# Substitutions in a nanobody designed against an archaeal FeoA-like protein

The target is an archaeal ferrous iron transporter FeoA-like domain-containing protein.

Target sequence: MMPLTIVTEGGECKVRSVRKTKTAPRLREMGFVDTAPLKVLSCNSAGVIVDLNGVRLALCRELASQIMVSC

Starting nanobody, numbered sequentially along the chain: QVQLQESGGGLVQAGGSLRLSCAASGRTFRIDVIGWFRQAPGKEREFVAAVFMRDGDTYNADSVKGRFTISRDNAKNTVSLQMNSLKPEDTAVYYCAAALRRYSGSKPFAYWGQGTQVTVSS

Predicted structure:
């Protein structure tokens, strides 16, 4: 299990959990829930773009670091 | 192809230090991230630290922040993990792993070393 920020472009993962922070409810509402399929489309120092259940989302590096995945 | 070889594991007393090394060989220009993972008996493998090879940015798991430092040696294609203030809870097999730039497989970390044992005695 690893933070989303270290997954390189093209990685296919499943969401496992979201860190217990004040943003966790919002991240879960966006679809970052256990077993949700996720593919990393782009990553750089500013953040990541993912395909989450077929929806493209952009996350800043701080938010992405709160999402734990298994790949 | 990429091959990874860990070294530097061993037995150390609590509060002590160890330095692990991960030597990469083969098509190393393709490596985007080198990370350290660990697995204690009966537990899932967990992330420890990683370094991006292009810009040197690093990430540490919360459990090792302030104690472990990952670094790279550009000239030798090696990545080191300096482990200070070791605790018995750090006892595990430590693996280095490589993620390649634009990997077509389903797993972001496709290449793994064989592991090195770290044992921290109280």
């Amino acid at each position: 299990m690893m933070p989303l920020t270290i997954v390189t472009e093209g990685g296919e993962c499943k969401v496992r959990s979201v860190r217990k922070t004040k943003t966790a409810p919002r991240l879960r509402e966006m679809g970052f829930v256990d077993t949700a399929p996720l593919k990393v489309l782009s990553c750089n120092s500013a953040g990541v773009i993912v395909d989450l259940n077929g929806v493209r989302l952009a996350l800043c590096r701080e938010l992405a670091s709160q999402i734990m995945v298994s790949c | 192809q990429v091959q990874l070889q860990e070294s530097g594991g061993g037995l150390v007393q609590a509060g002590g230090s160890l330095r692990l090394s991960c030597a990469a060989s083969g098509r190393t220009f393709r490596i985007d991230v080198i990370g350290w993972f660990r697995q204690a008996p009966g537990k899932e493998r967990e992330f420890v630290a990683a370094v991006f090879m292009r810009d040197g940015d690093t990430y540490n798991a919360d459990s090792v922040k302030g104690r472990f430092t990952i670094s790279r040696d550009n000239a030798k294609n090696t990545v080191s993990l300096q482990m200070n203030s070791l605790k018995p809870e750090d006892t595990a097999v430590y693996y280095c792993a490589a993620a390649l730039r634009r990997y077509s497989g389903s797993k972001p970390f496709a290449y793994w070393g064989q592991g090195t044992q770290v044992t921290v005695s109280s």

All structures and outcomes described here are computed predictions, and none is an experimental measurement.

## Trial 1: Arg102→Val

Arg102→Val, in the binder's CDR3 loop, is expected to reduce affinity relative to the starting design. The arginine only grazes the target's Glu9, and the variant cannot be placed reliably on the target. A short hydrocarbon side chain offers a glutamate neither charge nor hydrogen bonds, which may matter even at this distance. The starting design remains the running best.

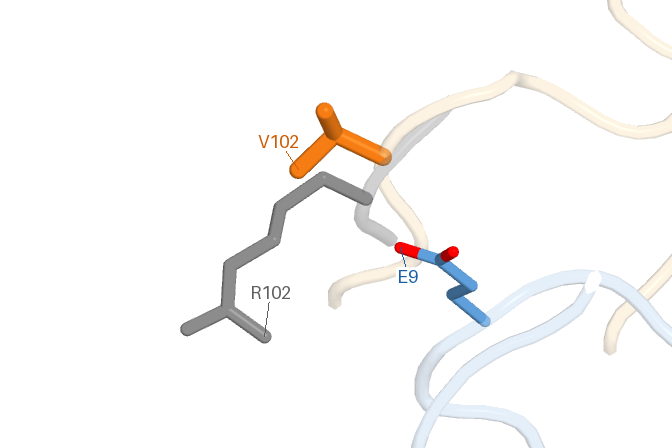
Arg102→Val near target Glu9, with the old side chain in gray, the new one in orange and target residues in blue. The close-ups each come from a single predicted structure, whose polar contacts are dashed; the text counts only contacts that most of the models share.

## Trial 2: Arg102→Tyr and Ser106→Tyr

With Arg102→Tyr and Ser106→Tyr together in CDR3, predicted binding is weaker. The original residues brush Glu9 and Glu12, respectively, on a target strand, and the variant yields no trustworthy complex. Two large rings may be hard to accommodate there, though their effects cannot be separated. Neither is kept.

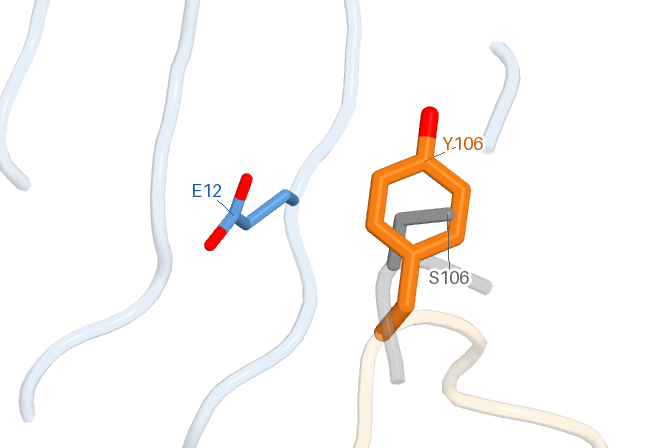
Ser106→Tyr, shown with target Glu12.

## Trial 3: Pro108→Val

Predicted binding is weaker with Pro108→Val, also in CDR3. The proline rests against the target's Val7 and C-terminal Cys71, while the valine variant has no dependable binding position. Valine is also nonpolar, so the loss may reflect the shape of proline's ring or its restraint on the backbone. Proline stays.

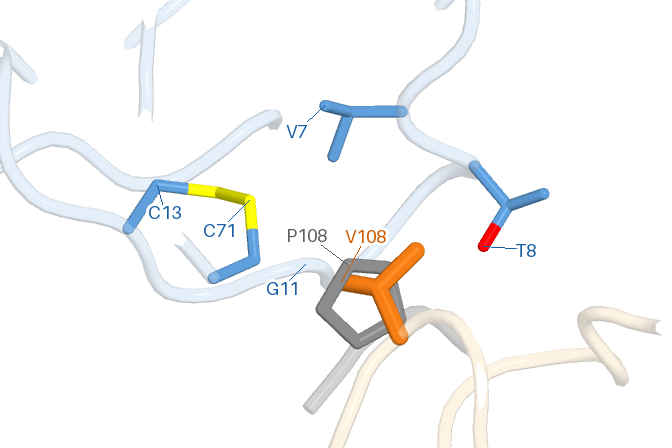
Pro108→Val, shown with target Val7, Thr8, Gly11, Cys13 and Cys71.

## Trial 4: Tyr59→Asp and Arg102→His

The combination of Tyr59→Asp in CDR2 and Arg102→His in CDR3 is expected to enhance affinity. Tyr59 lies against the target's Thr5, Ile6 and Arg61 and hydrogen-bonds to that arginine. Asp59 instead contacts target Pro3 and forms a salt bridge with target Arg19. His102, like the residue it replaces, only skims Glu9.

Elsewhere, binder Asp55 gains a salt bridge with Arg61, binder Val33 reaches Ile6, and binder Pro108 reaches target Met2, while binder Asp32 loses target Thr8. Pairing both target arginines with acids is a plausible source of the gain, but neither substitution is tested alone. Both enter the running best.

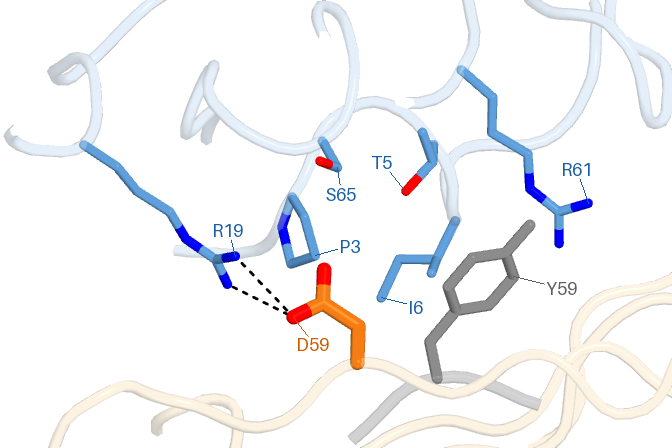
Tyr59→Asp, shown with target Pro3, Thr5, Ile6, Arg19, Arg61 and Ser65.

## Trial 5: Asp59→Leu and His102→Arg

Asp59→Leu, paired with the reversion His102→Arg, is expected to reduce affinity sharply. The variant has no reliable placement. Leucine cannot reproduce Asp59's salt bridge with target Arg19, whereas His102 has only a marginal contact with target Glu9 to lose. That makes position 59 the likelier cause, without proving it. The running best is unchanged.

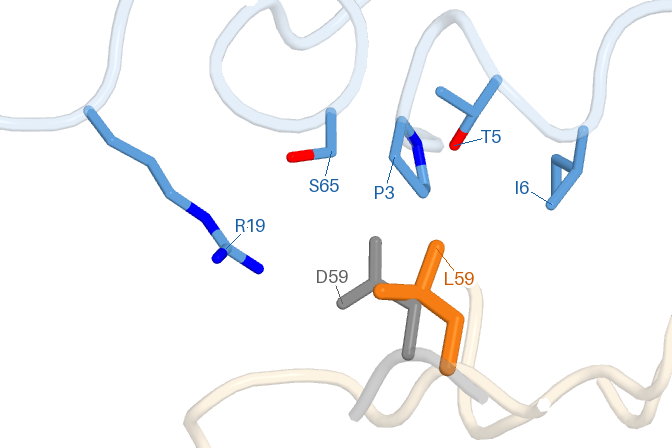
Asp59→Leu, shown with target Pro3, Thr5, Ile6, Arg19 and Ser65.

## Trial 6: Pro108→Gly

Pro108→Gly makes predicted binding much weaker. In the running best this proline touches the target's Met2, Val7 and Cys71, and with glycine the modelled complex is uncertain. Glycine removes the nonpolar surface and loosens the backbone. Taken with the valine result, this suggests that the site favors a compact, rigid ring, and Pro108 is retained.

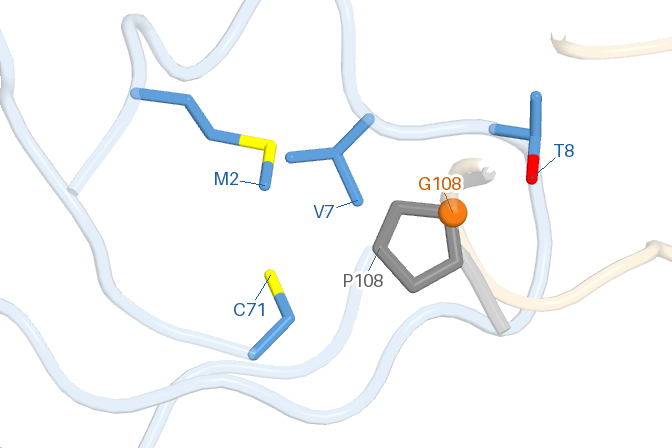
Pro108→Gly, shown with target Met2, Val7, Thr8 and Cys71.

## Trial 7: Val33→Ala and Asp57→Ser

Predicted binding is much weaker after Val33→Ala in CDR1 and Asp57→Ser in CDR2. Val33 contacts target Ile6, and Asp57 lies against target Arg61, forming a salt bridge with it. No convincing arrangement emerges for the variant. Alanine has less nonpolar reach and serine lacks the charge, so either loss, or both, could be responsible. Both substitutions are dropped.

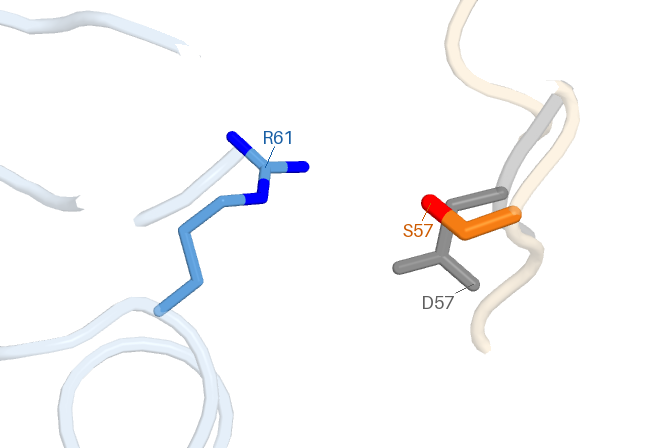
Asp57→Ser, shown with target Arg61.

## Trial 8: Phe29→Ser

Phe29→Ser, in CDR1, leaves predicted binding essentially unchanged. Neither residue makes a consistent contact with the target, which probably explains why so large a change in size and polarity is tolerated. The running best keeps Phe29.

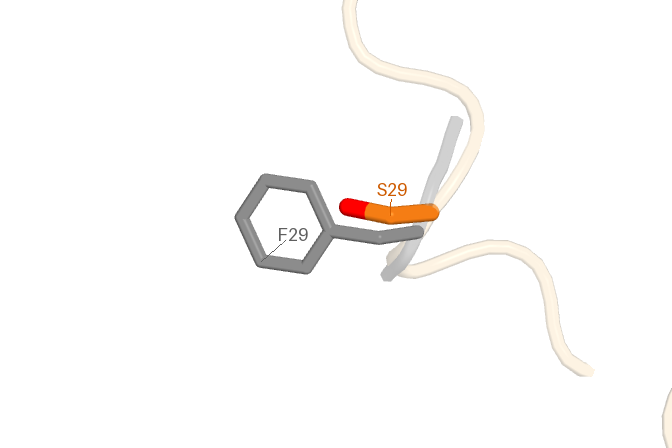
Phe29→Ser, with no target residue close enough to be drawn.

## Trial 9: Arg101→His and Ser106→Gly

Predicted binding is stronger when CDR3 carries Arg101→His and Ser106→Gly. Position 101 has no persistent target contact before or after. Ser106 lightly touches the target's Gly10, Gly11 and Glu12, and Gly106 does the same while also brushing Cys71.

These small differences do not explain the gain. Glycine might help the loop settle against the strand, but its effect cannot be separated from the histidine's. Both substitutions are carried forward.

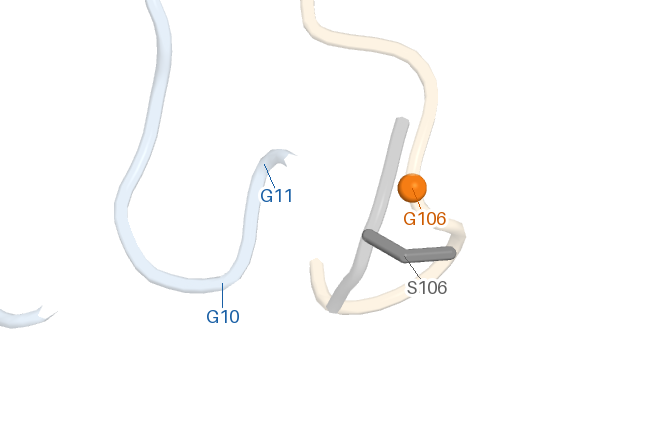
Ser106→Gly, shown with target Gly10 and Gly11.

## Trial 10: Phe52→Trp

Phe52→Trp, in CDR2, is expected to reduce affinity greatly. Phenylalanine sits against the target's Thr5, Ile6 and Arg61, all in helical segments. Tryptophan keeps Arg61 and reaches target Cys43, but gives up Thr5 and Ile6. A backbone hydrogen bond between binder Asn60 and target Arg19 also disappears. The larger ring apparently cannot occupy the same space, so Phe52 stays.

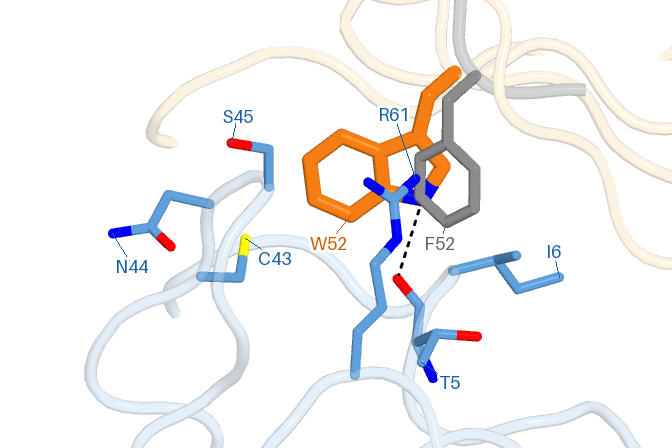
Phe52→Trp, shown with target Thr5, Ile6, Cys43, Asn44, Ser45 and Arg61.

## Trial 11: Phe52→Val

With Phe52→Val, predicted binding is much weaker. Of phenylalanine's contacts with target Thr5, Ile6 and Arg61, only a glancing touch on Arg61 survives. Valine seems too short to span this surface. Since a larger and a smaller nonpolar residue both lose Thr5 and Ile6, fit probably matters more than hydrophobicity alone. The substitution is discarded.

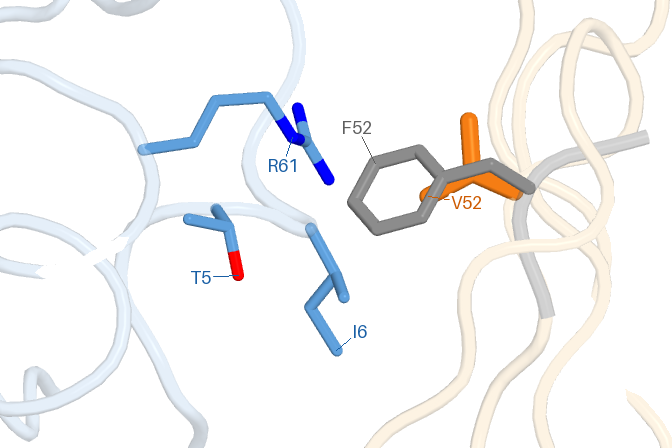
Phe52→Val, shown with target Thr5, Ile6 and Arg61.

## Trial 12: Val33→Tyr and Phe109→Lys

Together, Val33→Tyr in CDR1 and Phe109→Lys in CDR3 are expected to reduce affinity substantially. Both original residues contact target Ile6, and Phe109 also contacts target Met2. The variant finds no credible position on the target. Tyrosine may crowd the site, and lysine would bring a charge to a nonpolar patch, but the trial cannot apportion the effect. Neither is adopted.

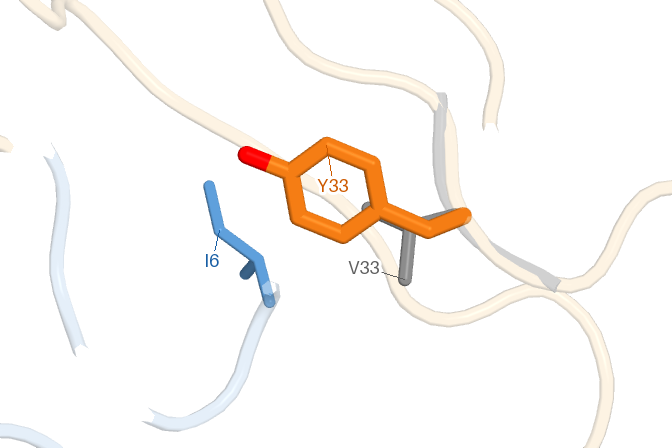
Val33→Tyr beside target Ile6, with the variant overlaid on the earlier design's pose.

## Trial 13: Ala50→Val

Ala50→Val, in CDR2, leads to weaker predicted binding. Valine keeps alanine's contact with target Ile6, and binder Asp57 gains contact with target Arg61, but the binder's framework residue Phe47 loses Ile6. The extra methyl groups may displace a neighbor in an already filled space. The running best keeps Ala50.

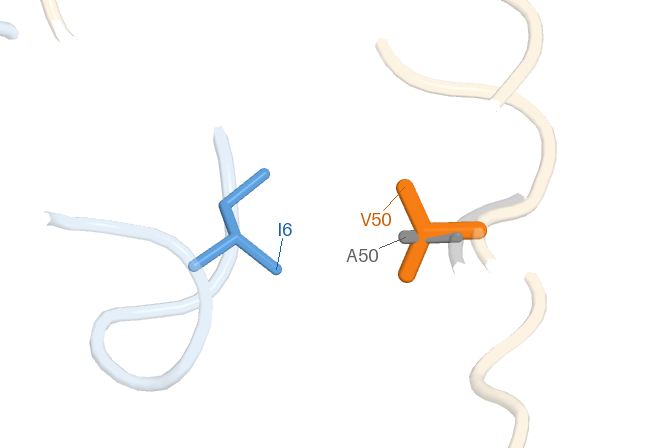
Ala50→Val, shown with target Ile6.

## Trial 14: Tyr103→Ser

Tyr103→Ser, in CDR3, is expected to enhance affinity greatly. Tyrosine makes only faint contact with the target's Thr8 and Glu9. Serine hydrogen-bonds to the backbone of target Thr8, Glu9 and Gly11, makes a further hydrogen bond to Thr8, and lies against Gly10. Its own backbone also pairs with that of Glu9.

Its neighbors join in: binder His101 and Gly106 form backbone-to-backbone hydrogen bonds with target Glu9 and Glu12, respectively. Farther away, binder Asp62 regains the salt bridge with target Arg19 seen in the starting design. The likely explanation is that removing the ring lets CDR3 approach the strand, while serine's short reach puts its hydroxyl among the target's backbone groups. This variant becomes the running best.

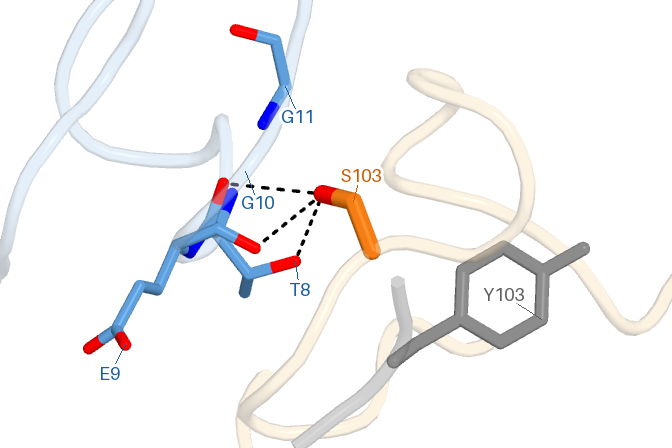
Tyr103→Ser, shown with target Thr8, Glu9, Gly10 and Gly11.

## Trial 15: Phe52→Arg

Predicted binding becomes much weaker with Phe52→Arg. The arginine trades phenylalanine's packing against target Thr5, Ile6 and Arg61 for a hydrogen bond to the Thr5 backbone. Binder Asp32 gains contact with target Thr8, and binder Asp59 hydrogen-bonds to Thr5. However, binder Val33 loses Ile6, Asp55 loses its salt bridge with Arg61, and His101 loses its backbone bond with target Glu9.

A positive charge near Arg61 may contribute, but the feature shared by all three replacements at position 52 is lost packing against Thr5 and Ile6. Phenylalanine is retained.

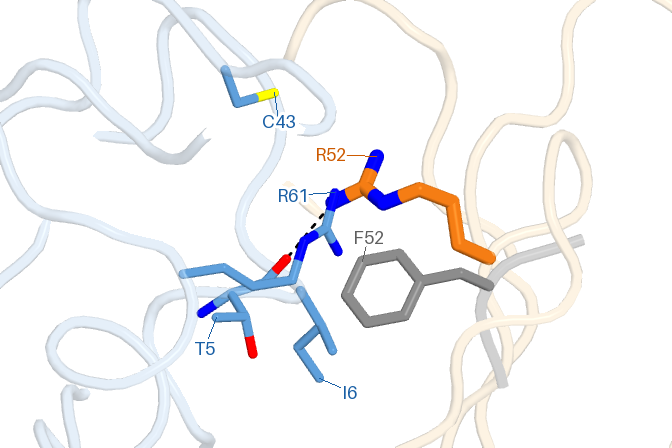
Phe52→Arg, shown with target Thr5, Ile6, Cys43 and Arg61.

## Trial 16: Ala50→Asp

Ala50→Asp is expected to reduce affinity by a wide margin. Alanine contacts target Ile6, and the aspartate variant cannot be positioned with any certainty. Like valine, aspartate adds bulk, and it would also bury a charge beside a hydrocarbon side chain, which may explain the larger penalty. Ala50 stays.

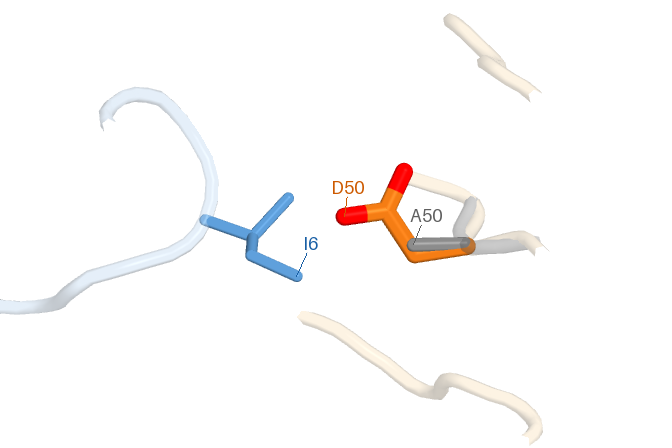
Ala50→Asp beside target Ile6, with the variant overlaid on the earlier design's pose.

## The final design

The best design overall comes from trial 14 and carries Tyr59→Asp, Arg101→His, Arg102→His, Tyr103→Ser and Ser106→Gly. Its predicted binding is much stronger than the starting design's, and its interface is modelled with confidence.

Final sequence: QVQLQESGGGLVQAGGSLRLSCAASGRTFRIDVIGWFRQAPGKEREFVAAVFMRDGDTDNADSVKGRFTISRDNAKNTVSLQMNSLKPEDTAVYYCAAALHHSSGGKPFAYWGQGTQVTVSS

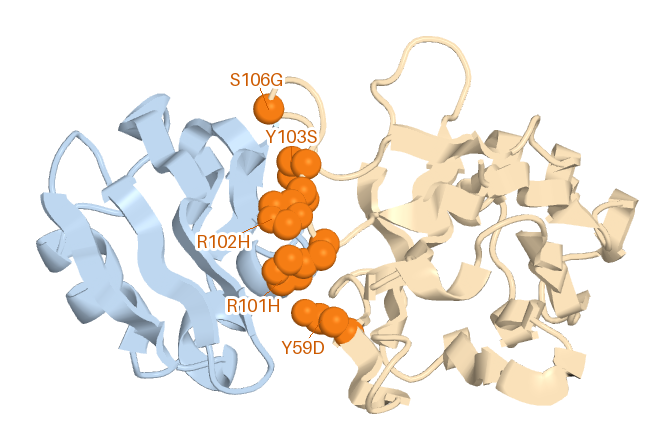
The final complex, with the target in pale blue, the binder in pale orange and side chains that differ from the start as orange spheres.

## What this target wants from a binder

The predictions favor closely fitted nonpolar residues around the target's Met2, Pro3, Ile6 and Val7. The binder supplies Val33, a small Ala50, a rigid Pro108, and phenylalanines at 37, 47, 52 and 109. The evidence is clearest at 50, 52 and 108, where every single substitution tried weakens predicted binding.

They also favor acids facing the target's arginines: binder Asp55 and Asp57 for Arg61, and Asp59 and Asp62 for Arg19. Support here comes from modelled contacts and paired substitutions, so individual contributions remain uncertain.

Along target Thr8 to Glu12, the predictions favor a CDR3 that lies close enough to hydrogen-bond with the backbone. Small, polar Ser103 is the clearest gain, joined by the backbones of His101 and Gly106 and by a hydrogen bond from His102 to Glu9.

The changes to avoid, on these predictions, are extra bulk or charge beside target Ile6, replacing binder Phe52 or Pro108, removing the acids that face the arginines, and a bulky ring at binder position 103.